The target was a phage gp6-like head-tail connector protein from Bacteroidales.

Target sequence: MELPISLELAKAHLRVGDSSHDDELIAAKLEMAFGVAEDATNRTLRTMSVDELPPAVCAAILLILGTLYDNESDNVVGRSVSELSLTAEKLLLPWRITPYGDV

The binder was a nanobody (VHH), starting from this sequence: QVQLVESGGGLVQPGGSLRLSCAASGFTFSDSYMTWVRQAPGKGPEWIATIAKFGLTRYADSTKGRFTISRDNAKNTLYLQMTSLKPEDTALYYCARERYSRYDPRPKIYRGPGTQVTVSS

The two are predicted to dock like this:
Amino acid sequence: MELPISLELAKAHLRVGDSSHDDELIAAKLEMAFGVAEDATNRTLRTMSVDELPPAVCAAILLILGTLYDNESDNVVGRSVSELSLTAEKLLLPWRITPYGDV
Amino acid sequence: QVQLVESGGGLVQPGGSLRLSCAASGFTFSDSYMTWVRQAPGKGPEWIATIAKFGLTRYADSTKGRFTISRDNAKNTLYLQMTSLKPEDTALYYCARERYSRYDPRPKIYRGPGTQVTVSS
Repeated sequence: MELPISLELAKAHLRVGDSSHDDELIAAKLEMAFGVAEDATNRTLRTMSVDELPPAVCAAILLILGTLYDNESDNVVGRSVSELSLTAEKLLLPWRITPYGDV
Repeated sequence: QVQLVESGGGLVQPGGSLRLSCAASGFTFSDSYMTWVRQAPGKGPEWIATIAKFGLTRYADSTKGRFTISRDNAKNTLYLQMTSLKPEDTALYYCARERYSRYDPRPKIYRGPGTQVTVSS
């Protein structure tokens, strides 16, 4: 099943133009970004339809993708990754559910 | 193996304060969303608060403004500072770690045995 964020939207967000050079990398990083958002929200987001995905959640996933794409290894250091992750958490946390019930 | 051990509970008079601690081991604490939950006798579990990886917090309405969740990643410890305690706050308090798994979309829940808080005159 295709992700509710298209590769085309991901590439537009990253501003890579018409290039297909990084398509496999971008697709992999997009999957990783969904995983991060799913951990933050306790939701299975990747199976949602495009219309079901809240705009704030979509924005957070794209922000995470941008950080992952700009940093080509898992040993990314520095303040920009932490700040972007905090911003993404602010967008995601209102959508978090827990098995203990809604609050 | 994931272990969570709560402490700091006890008997306190209404209006009093307590600070609960939860010592964590067996996982990367700094990468985890951590939660306090309480369960009063004869009732189901009630979510109290969650703290995110980078320190953002959410609180249940019943405890908002009176309870503060915090974490010390260097000590692998989660805290709940409780103030203005009421008899209704009497419960077993436990910390929990919830983990998403794409192979099982239900959150996996790991919790400790809890620490008893009793608010009574």

The site joined two stretches of the target. One ran from the acidic helix residues Glu38 and Asp39 into a polar loop reaching Arg46. The other ran from Leu84 through a helix bearing Leu86, Glu89 and Leu93, then into a loop containing Arg96, Pro99 and Tyr100. Numbering is sequential along each chain, with no antibody scheme, and both chains had a Tyr100.

All structures and binding effects here were computed, and none has been tested by experiment. Each trial was compared with the best design up to that point, called the reference.

## Trial 1: Ala52Tyr

Ala52Tyr, in CDR2, was predicted to bind worse than the starting design. The alanine had only grazed target Glu89, and the variant could not be placed reliably. A tyrosine ring may have needed more room than the position offered.

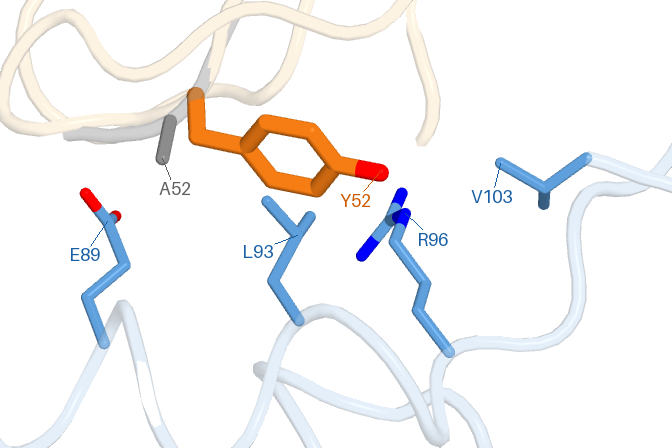
Binder Ala52Tyr, with the old side chain in gray, the new one in orange and target residues including Glu89, Leu93 and Arg96 in blue. Here and below, any dashes link polar atoms that lie close in one sampled model; the description keeps to bonds found in a majority of the models.

## Trial 2: Glu98Asp + Arg102His

The CDR3 pair Glu98Asp + Arg102His came out behind in the prediction. Binder Glu98 had hydrogen-bonded to target Asn42 and Thr98 and formed a salt bridge with Arg96, while binder Arg102 lay near the like-charged target Arg46. The shorter aspartate may have fallen short of its partners, but the pose was uncertain and neither change could be blamed alone.

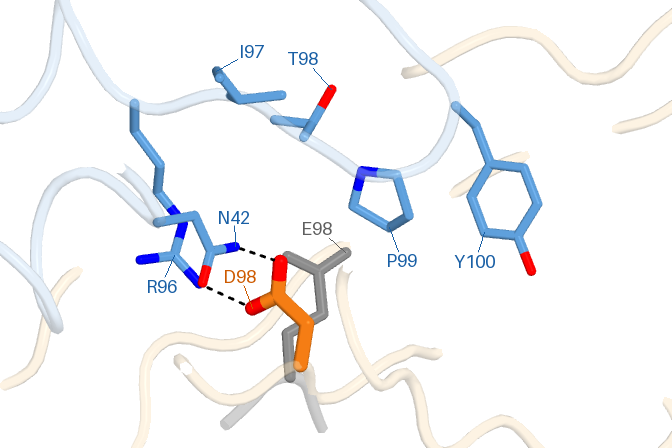
Binder Glu98Asp among target Asn42, Arg96 and Thr98.

## Trial 3: Lys53Arg

Lys53Arg, in CDR2, was predicted to be deleterious. The lysine had made a salt bridge with target Asp39 and a backbone hydrogen bond to Glu89. Arginine preserved the charge, and without a dependable pose the contacts did not explain the setback.

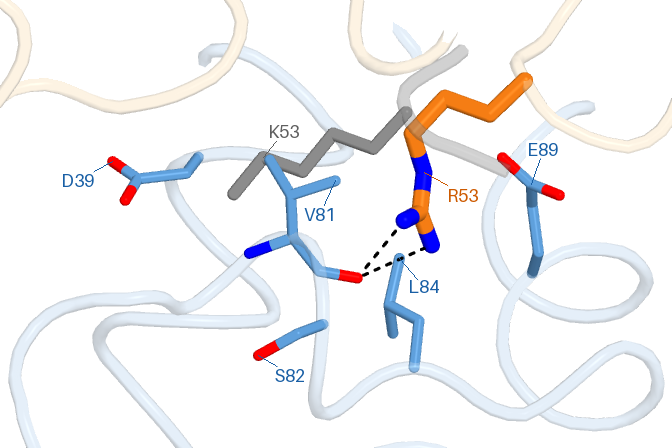
Binder Lys53Arg with target Asp39, Leu84 and Glu89.

## Trial 4: Tyr33Ala

With Tyr33Ala in CDR1, the nanobody was expected to be a weaker binder. The tyrosine had rested against target Asp39, Ala40 and Arg96 and hydrogen-bonded to Glu89. The variant's placement was unresolved, but a methyl group probably could not replace a ring that spanned both stretches of the site.

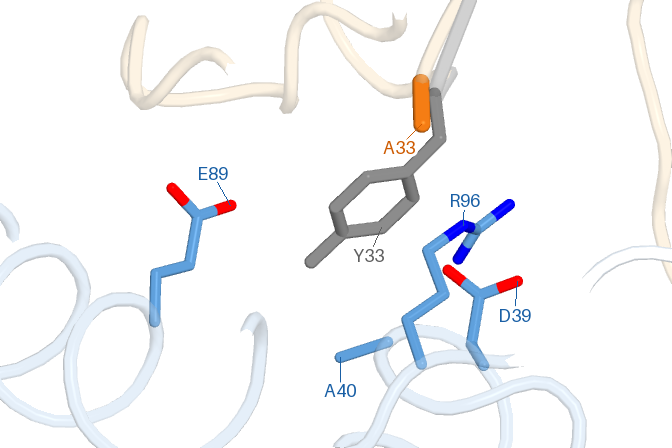
Binder Tyr33Ala laid onto the earlier pose, with target Asp39, Ala40, Glu89 and Arg96.

## Trial 5: Ile109Phe

The CDR3 change Ile109Phe was predicted to worsen binding. Isoleucine had lain against target Pro99 and Tyr100, and no trustworthy pose emerged for phenylalanine. Since both side chains are hydrophobic, size or shape was the likelier problem.

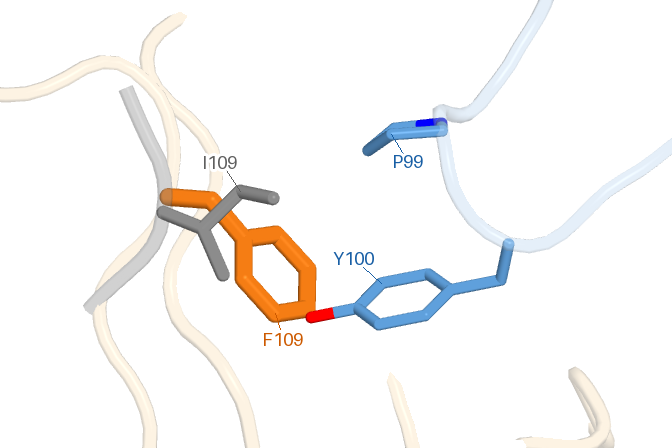
Binder Ile109Phe overlaid on the earlier pose, beside target Pro99 and Tyr100.

## Trial 6: Phe54Glu

Phe54Glu, in CDR2, fell behind in the prediction. Phenylalanine had covered target Ser85, Leu86 and Glu89, with a backbone hydrogen bond to the last. The new contacts were uncertain, but glutamate plausibly gave up nonpolar packing and brought a negative charge close to target Glu89.

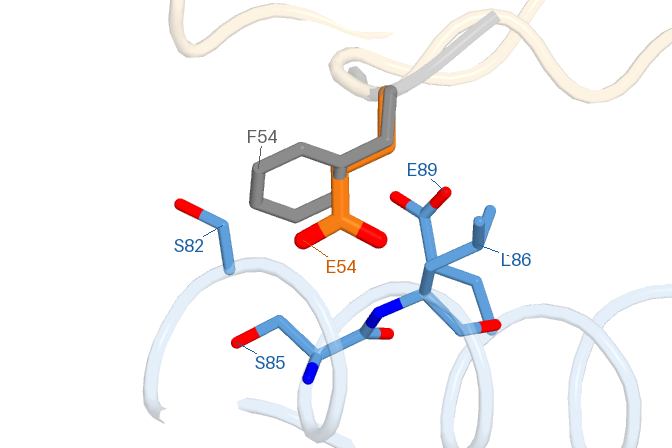
Binder Phe54Glu laid onto the earlier pose, with target Ser85, Leu86 and Glu89.

## Trial 7: Pro107Thr

The CDR3 variant Pro107Thr was predicted to bind worse. Proline had leaned on target Asn42, and the variant had no reliable placement. Threonine may have removed proline's backbone constraint without offering enough nonpolar surface in return.

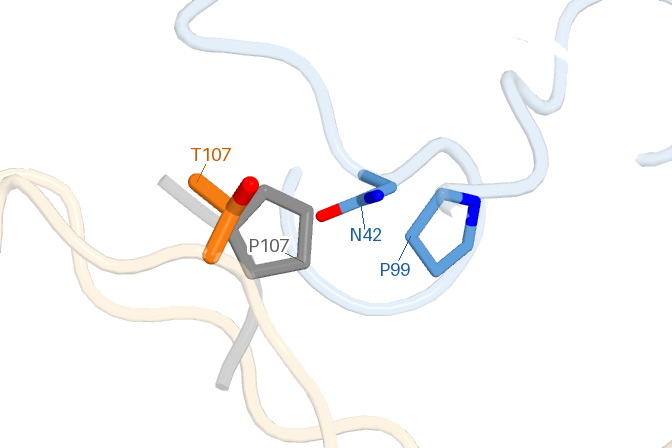
Binder Pro107Thr near target Asn42 and Pro99.

## Trial 8: Tyr100Leu + Pro107Ser

Together, Tyr100Leu + Pro107Ser in CDR3 were predicted to be deleterious. Binder Tyr100 had hydrogen-bonded to target Glu38 and lain across Glu38, Asp39, Arg43 and Thr44, while the proline met target Asn42. Leucine seemed a poor match for so polar a patch, though the pose was unresolved and serine could also have been responsible.

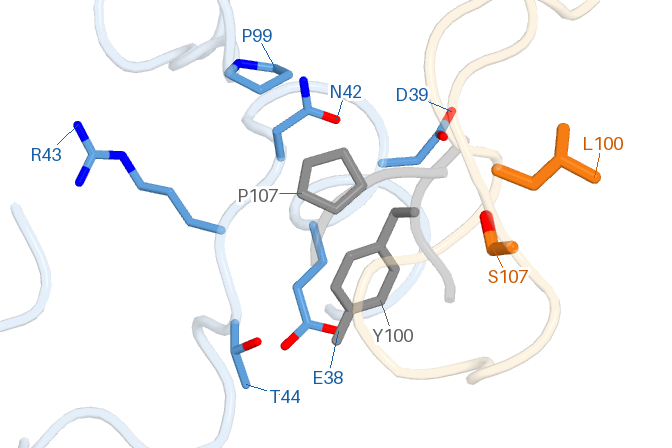
Binder Tyr100Leu + Pro107Ser overlaid on the earlier pose, with target Glu38, Asp39, Asn42, Arg43, Thr44 and Pro99.

## Trial 9: Arg58Asn + Tyr100Arg

Arg58Asn + Tyr100Arg was expected to give a weaker binder, so the starting design remained the reference. In CDR2, Arg58 had touched target Leu93 and hydrogen-bonded to the backbone of Leu93 and Arg96. Asparagine may have lacked that reach, or arginine may have fitted poorly where the binder's Tyr100 ring had been. There was no dependable pose to help distinguish these explanations.

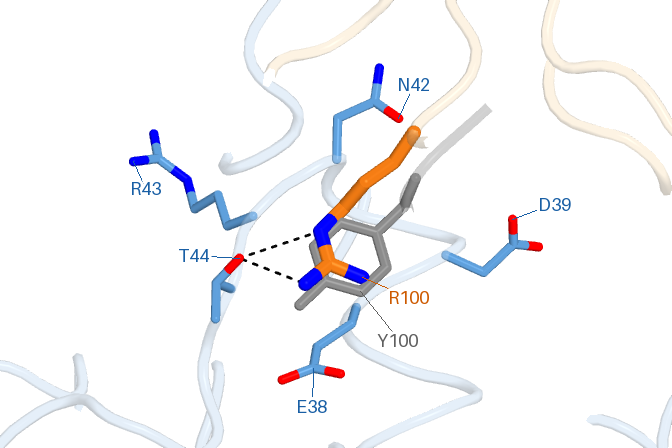
Binder Tyr100Arg with target Glu38, Asp39, Arg43 and Thr44.

## Trial 10: Phe54Leu + Pro107Val

Phe54Leu + Pro107Val came out far ahead in the prediction and became the reference. Binder Leu54 kept the phenylalanine's contacts, including the backbone hydrogen bond, while Val107 retained target Asn42 and also reached Pro99. Elsewhere, target Tyr100 gained packing from binder Thr35 and a hydrogen bond from binder Glu98, and binder Tyr33 traded target Asp39 for Leu93.

Valine has a methyl where threonine has a hydroxyl, which may have suited the nonpolar ring of target Pro99. This trial alone could not divide the credit between the changes.

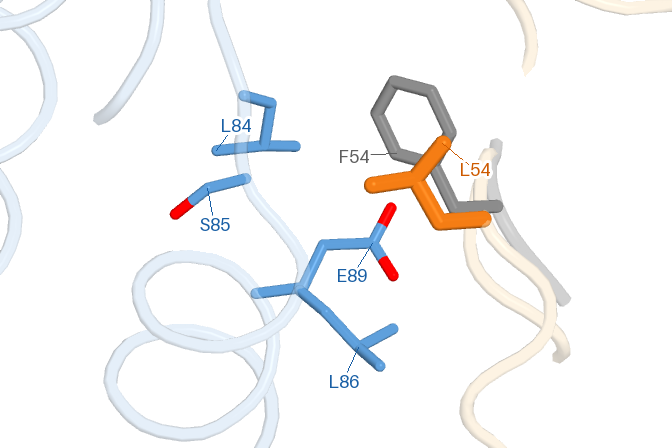
Binder Phe54Leu with target Leu84, Ser85, Leu86 and Glu89.

## Trial 11: Leu56Val

Leu56Val, in CDR2, was predicted to be beneficial and was carried into the reference. Valine kept leucine's contacts with target Leu86, Glu89 and Lys90 and added Leu93. The shorter, beta-branched side chain may have sat more snugly against the helix.

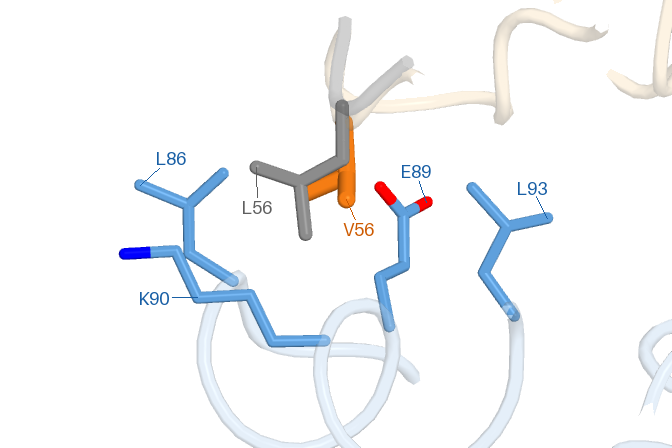
Binder Leu56Val with target Leu86, Glu89, Lys90 and Leu93.

## Trial 12: Ala52Arg

The Ala52Arg variant was predicted to bind far worse. In the reference, alanine now sat directly against target Glu89. Arginine might have paired with that acid, yet no reliable complex emerged. As with tyrosine, crowding was a plausible cause.

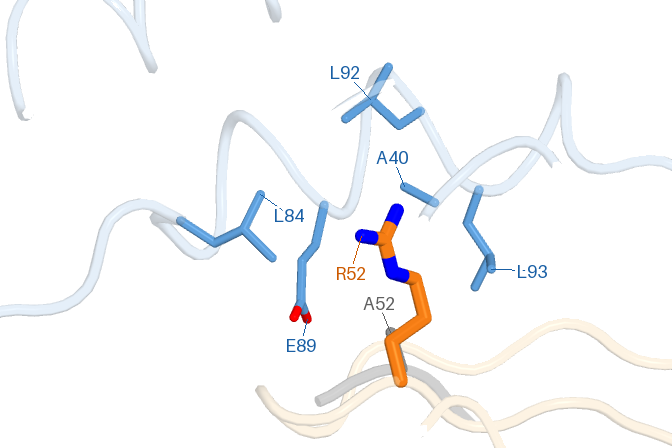
Binder Ala52Arg laid onto the earlier pose, among target Ala40, Leu84, Glu89, Leu92 and Leu93.

## Trial 13: Arg102Lys

Arg102Lys was predicted to be neutral and was not kept. The arginine had been close to target Arg46, whereas lysine found no consistent partner, and binder framework residue Pro45 lost touch with target Tyr100. Easing the like-charge encounter apparently brought no net benefit.

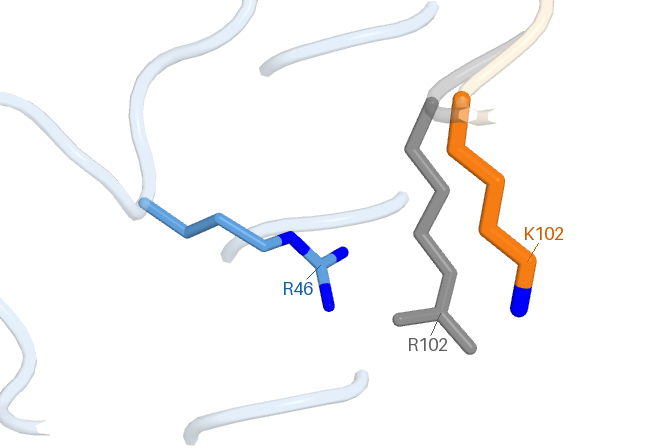
Binder Arg102Lys and target Arg46.

## Trial 14: Leu54Tyr + Arg102Leu

Leu54Tyr + Arg102Leu came out behind in the prediction. Binder Tyr54 kept the backbone hydrogen bond and most of the packing but missed target Leu84, which leucine reached in the reference. Binder Leu102 only brushed target Arg46, and binder Glu98 lost its hydrogen bond to target Asn42. A ring may have fitted position 54 less well, but that change was not isolated.

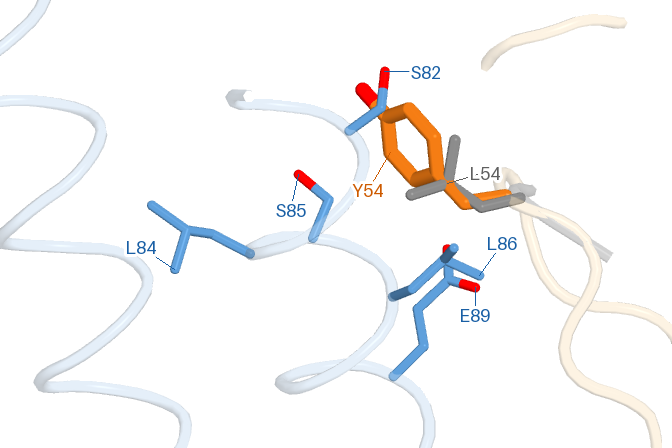
Binder Leu54Tyr with target Leu84, Ser85, Leu86 and Glu89.

## Trial 15: Val107Pro

The reversion Val107Pro was expected to make a much weaker binder. Proline still met target Asn42 but no longer reached Pro99. This single change showed that valine mattered greatly to the prediction in this background, perhaps through that nonpolar contact or a CDR3 shape that proline could not adopt.

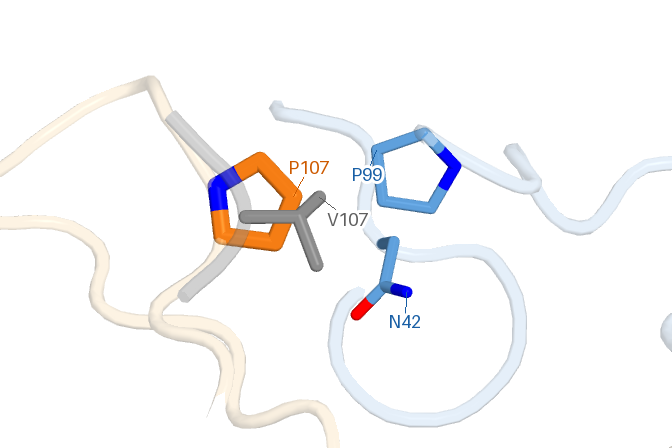
Binder Val107Pro with target Asn42 and Pro99.

## Trial 16: Glu98Leu + Tyr100Glu

Glu98Leu + Tyr100Glu was predicted to be strongly deleterious. Binder Leu98 touched target Thr98 and Pro99 but could not reproduce glutamate's salt bridge to Arg96 or its hydrogen bonds to target Asn42 and Tyr100. Binder Glu100 scarcely reached target Asn42, whereas the tyrosine had covered the patch from Glu38 to Thr44 and hydrogen-bonded to Thr44. Binder Thr35, Lys53 and Val107 also lost contacts. Lost polar bonds and repulsion from target Glu38 and Asp39 could both have contributed.

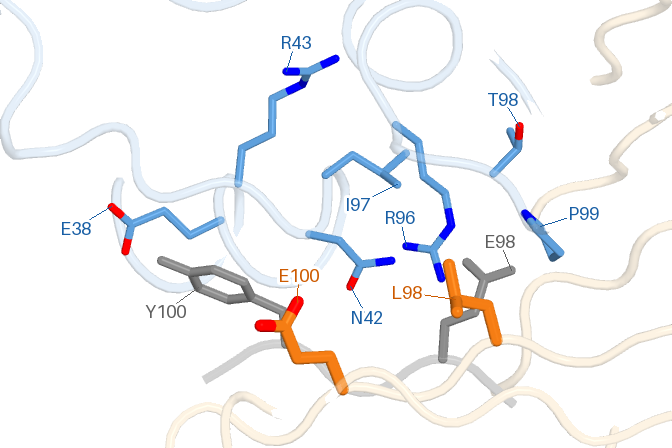
Binder Glu98Leu + Tyr100Glu with target Glu38, Asn42, Arg96, Thr98 and Pro99.

## Trial 17: Tyr33Phe

Tyr33Phe came out about level in the prediction, and the reference kept tyrosine. Phenylalanine retained target Ala40, Leu93 and Arg96 and exchanged Asp39 for Leu84. The salt bridge from binder Lys53 to target Asp39 disappeared, as did the hydrogen bond from binder Glu98 to target Asn42, so neither seemed indispensable. Alongside Tyr33Ala, this suggested that the ring mattered more than its hydroxyl.

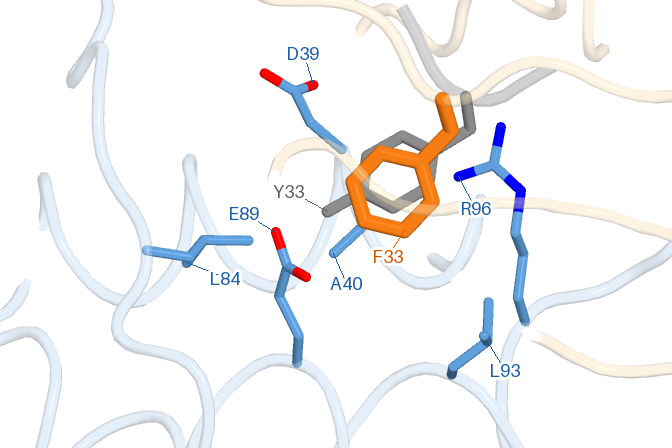
Binder Tyr33Phe with target Asp39, Ala40, Leu84, Leu93 and Arg96.

## Trial 18: Leu54Asp

With Leu54Asp, the design was predicted to bind far worse. Leucine had nestled against target Leu84, Ser85, Leu86 and Glu89, and the variant could not be positioned with any certainty. Like glutamate before it, aspartate probably suited neither the target's leucines nor the neighboring acid.

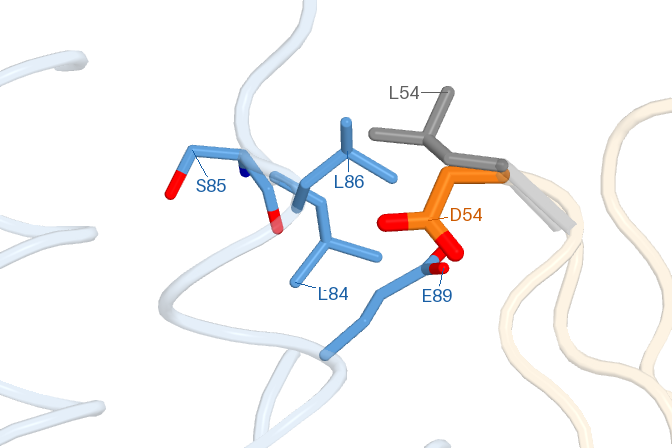
Binder Leu54Asp overlaid on the earlier pose, with target Leu84, Ser85, Leu86 and Glu89.

## Trial 19: Thr35Ile

Thr35Ile, in CDR1, fell far behind in the prediction. Threonine had sat against target Tyr100, whereas isoleucine made only glancing contact with it and Thr98. Binder Glu98 lost its packing and hydrogen bond with target Tyr100, bonding to Thr98 instead, and binder Tyr100 lost its packing against target Thr44. The larger, nonpolar side chain may have unseated the target's loop.

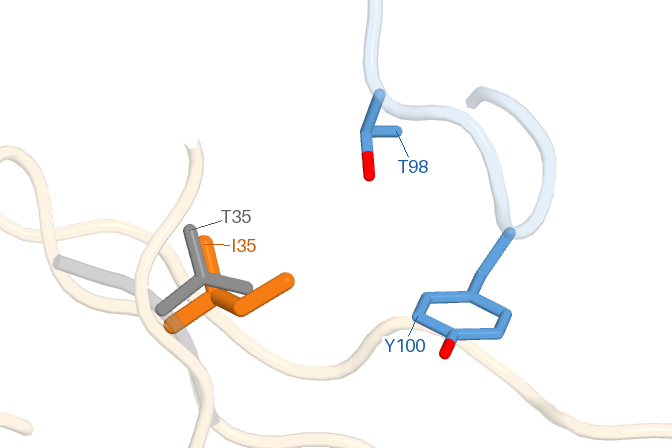
Binder Thr35Ile beside target Thr98 and Tyr100.

## The resulting design

The best design was the reference set in trial 11, carrying Phe54Leu + Leu56Val + Pro107Val. It was predicted to bind far better than the start, and its interface was modeled with confidence.

Final sequence: QVQLVESGGGLVQPGGSLRLSCAASGFTFSDSYMTWVRQAPGKGPEWIATIAKLGVTRYADSTKGRFTISRDNAKNTLYLQMTSLKPEDTALYYCARERYSRYDPRVKIYRGPGTQVTVSS

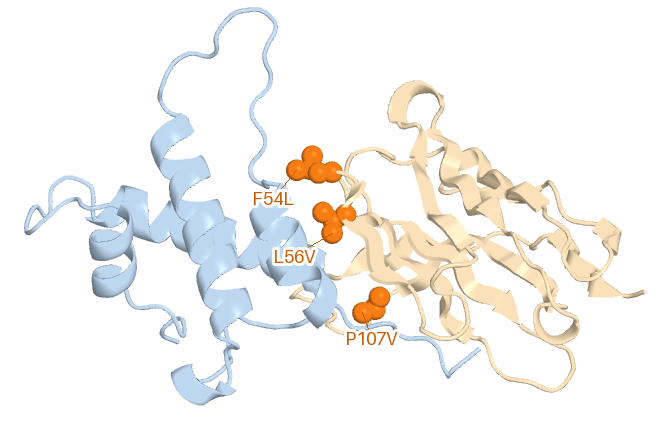
The whole final complex, with the target in pale blue, the binder in pale orange and the side chains of Phe54Leu + Leu56Val + Pro107Val as orange spheres.

## What this target wanted from a binder

Along the target surface from Leu84 to Leu93, the predictions favored compact nonpolar side chains in CDR2: alanine at 52, leucine at 54 and valine at 56, although leucine's advantage over phenylalanine was never isolated. They also favored an aromatic ring at binder position 33, with or without a hydroxyl, and lysine over arginine at 53.

At target Pro99, the predictions preferred valine at binder position 107 and isoleucine over phenylalanine at 109. The neighboring target Tyr100 was surrounded by the binder's small Thr35, by Glu98 and Ile109, and by framework Val37, Pro45 and Trp47. The favored designs also kept binder Glu98 paired with target Arg96, Arg58 against target Leu93, and the binder's Tyr100 over the polar patch from Glu38 to Thr44, though these binder residues were only ever changed in pairs. Binder position 102 tolerated lysine and appeared to contribute little.

The predictions disfavored bulk at binder position 52, acids at 54, loss of the ring at 33, isoleucine at 35, and proline or threonine at 107. Overall, they rewarded modest aliphatic side chains fitted to the target's nonpolar patches, with the polar residues of CDR3 left in place.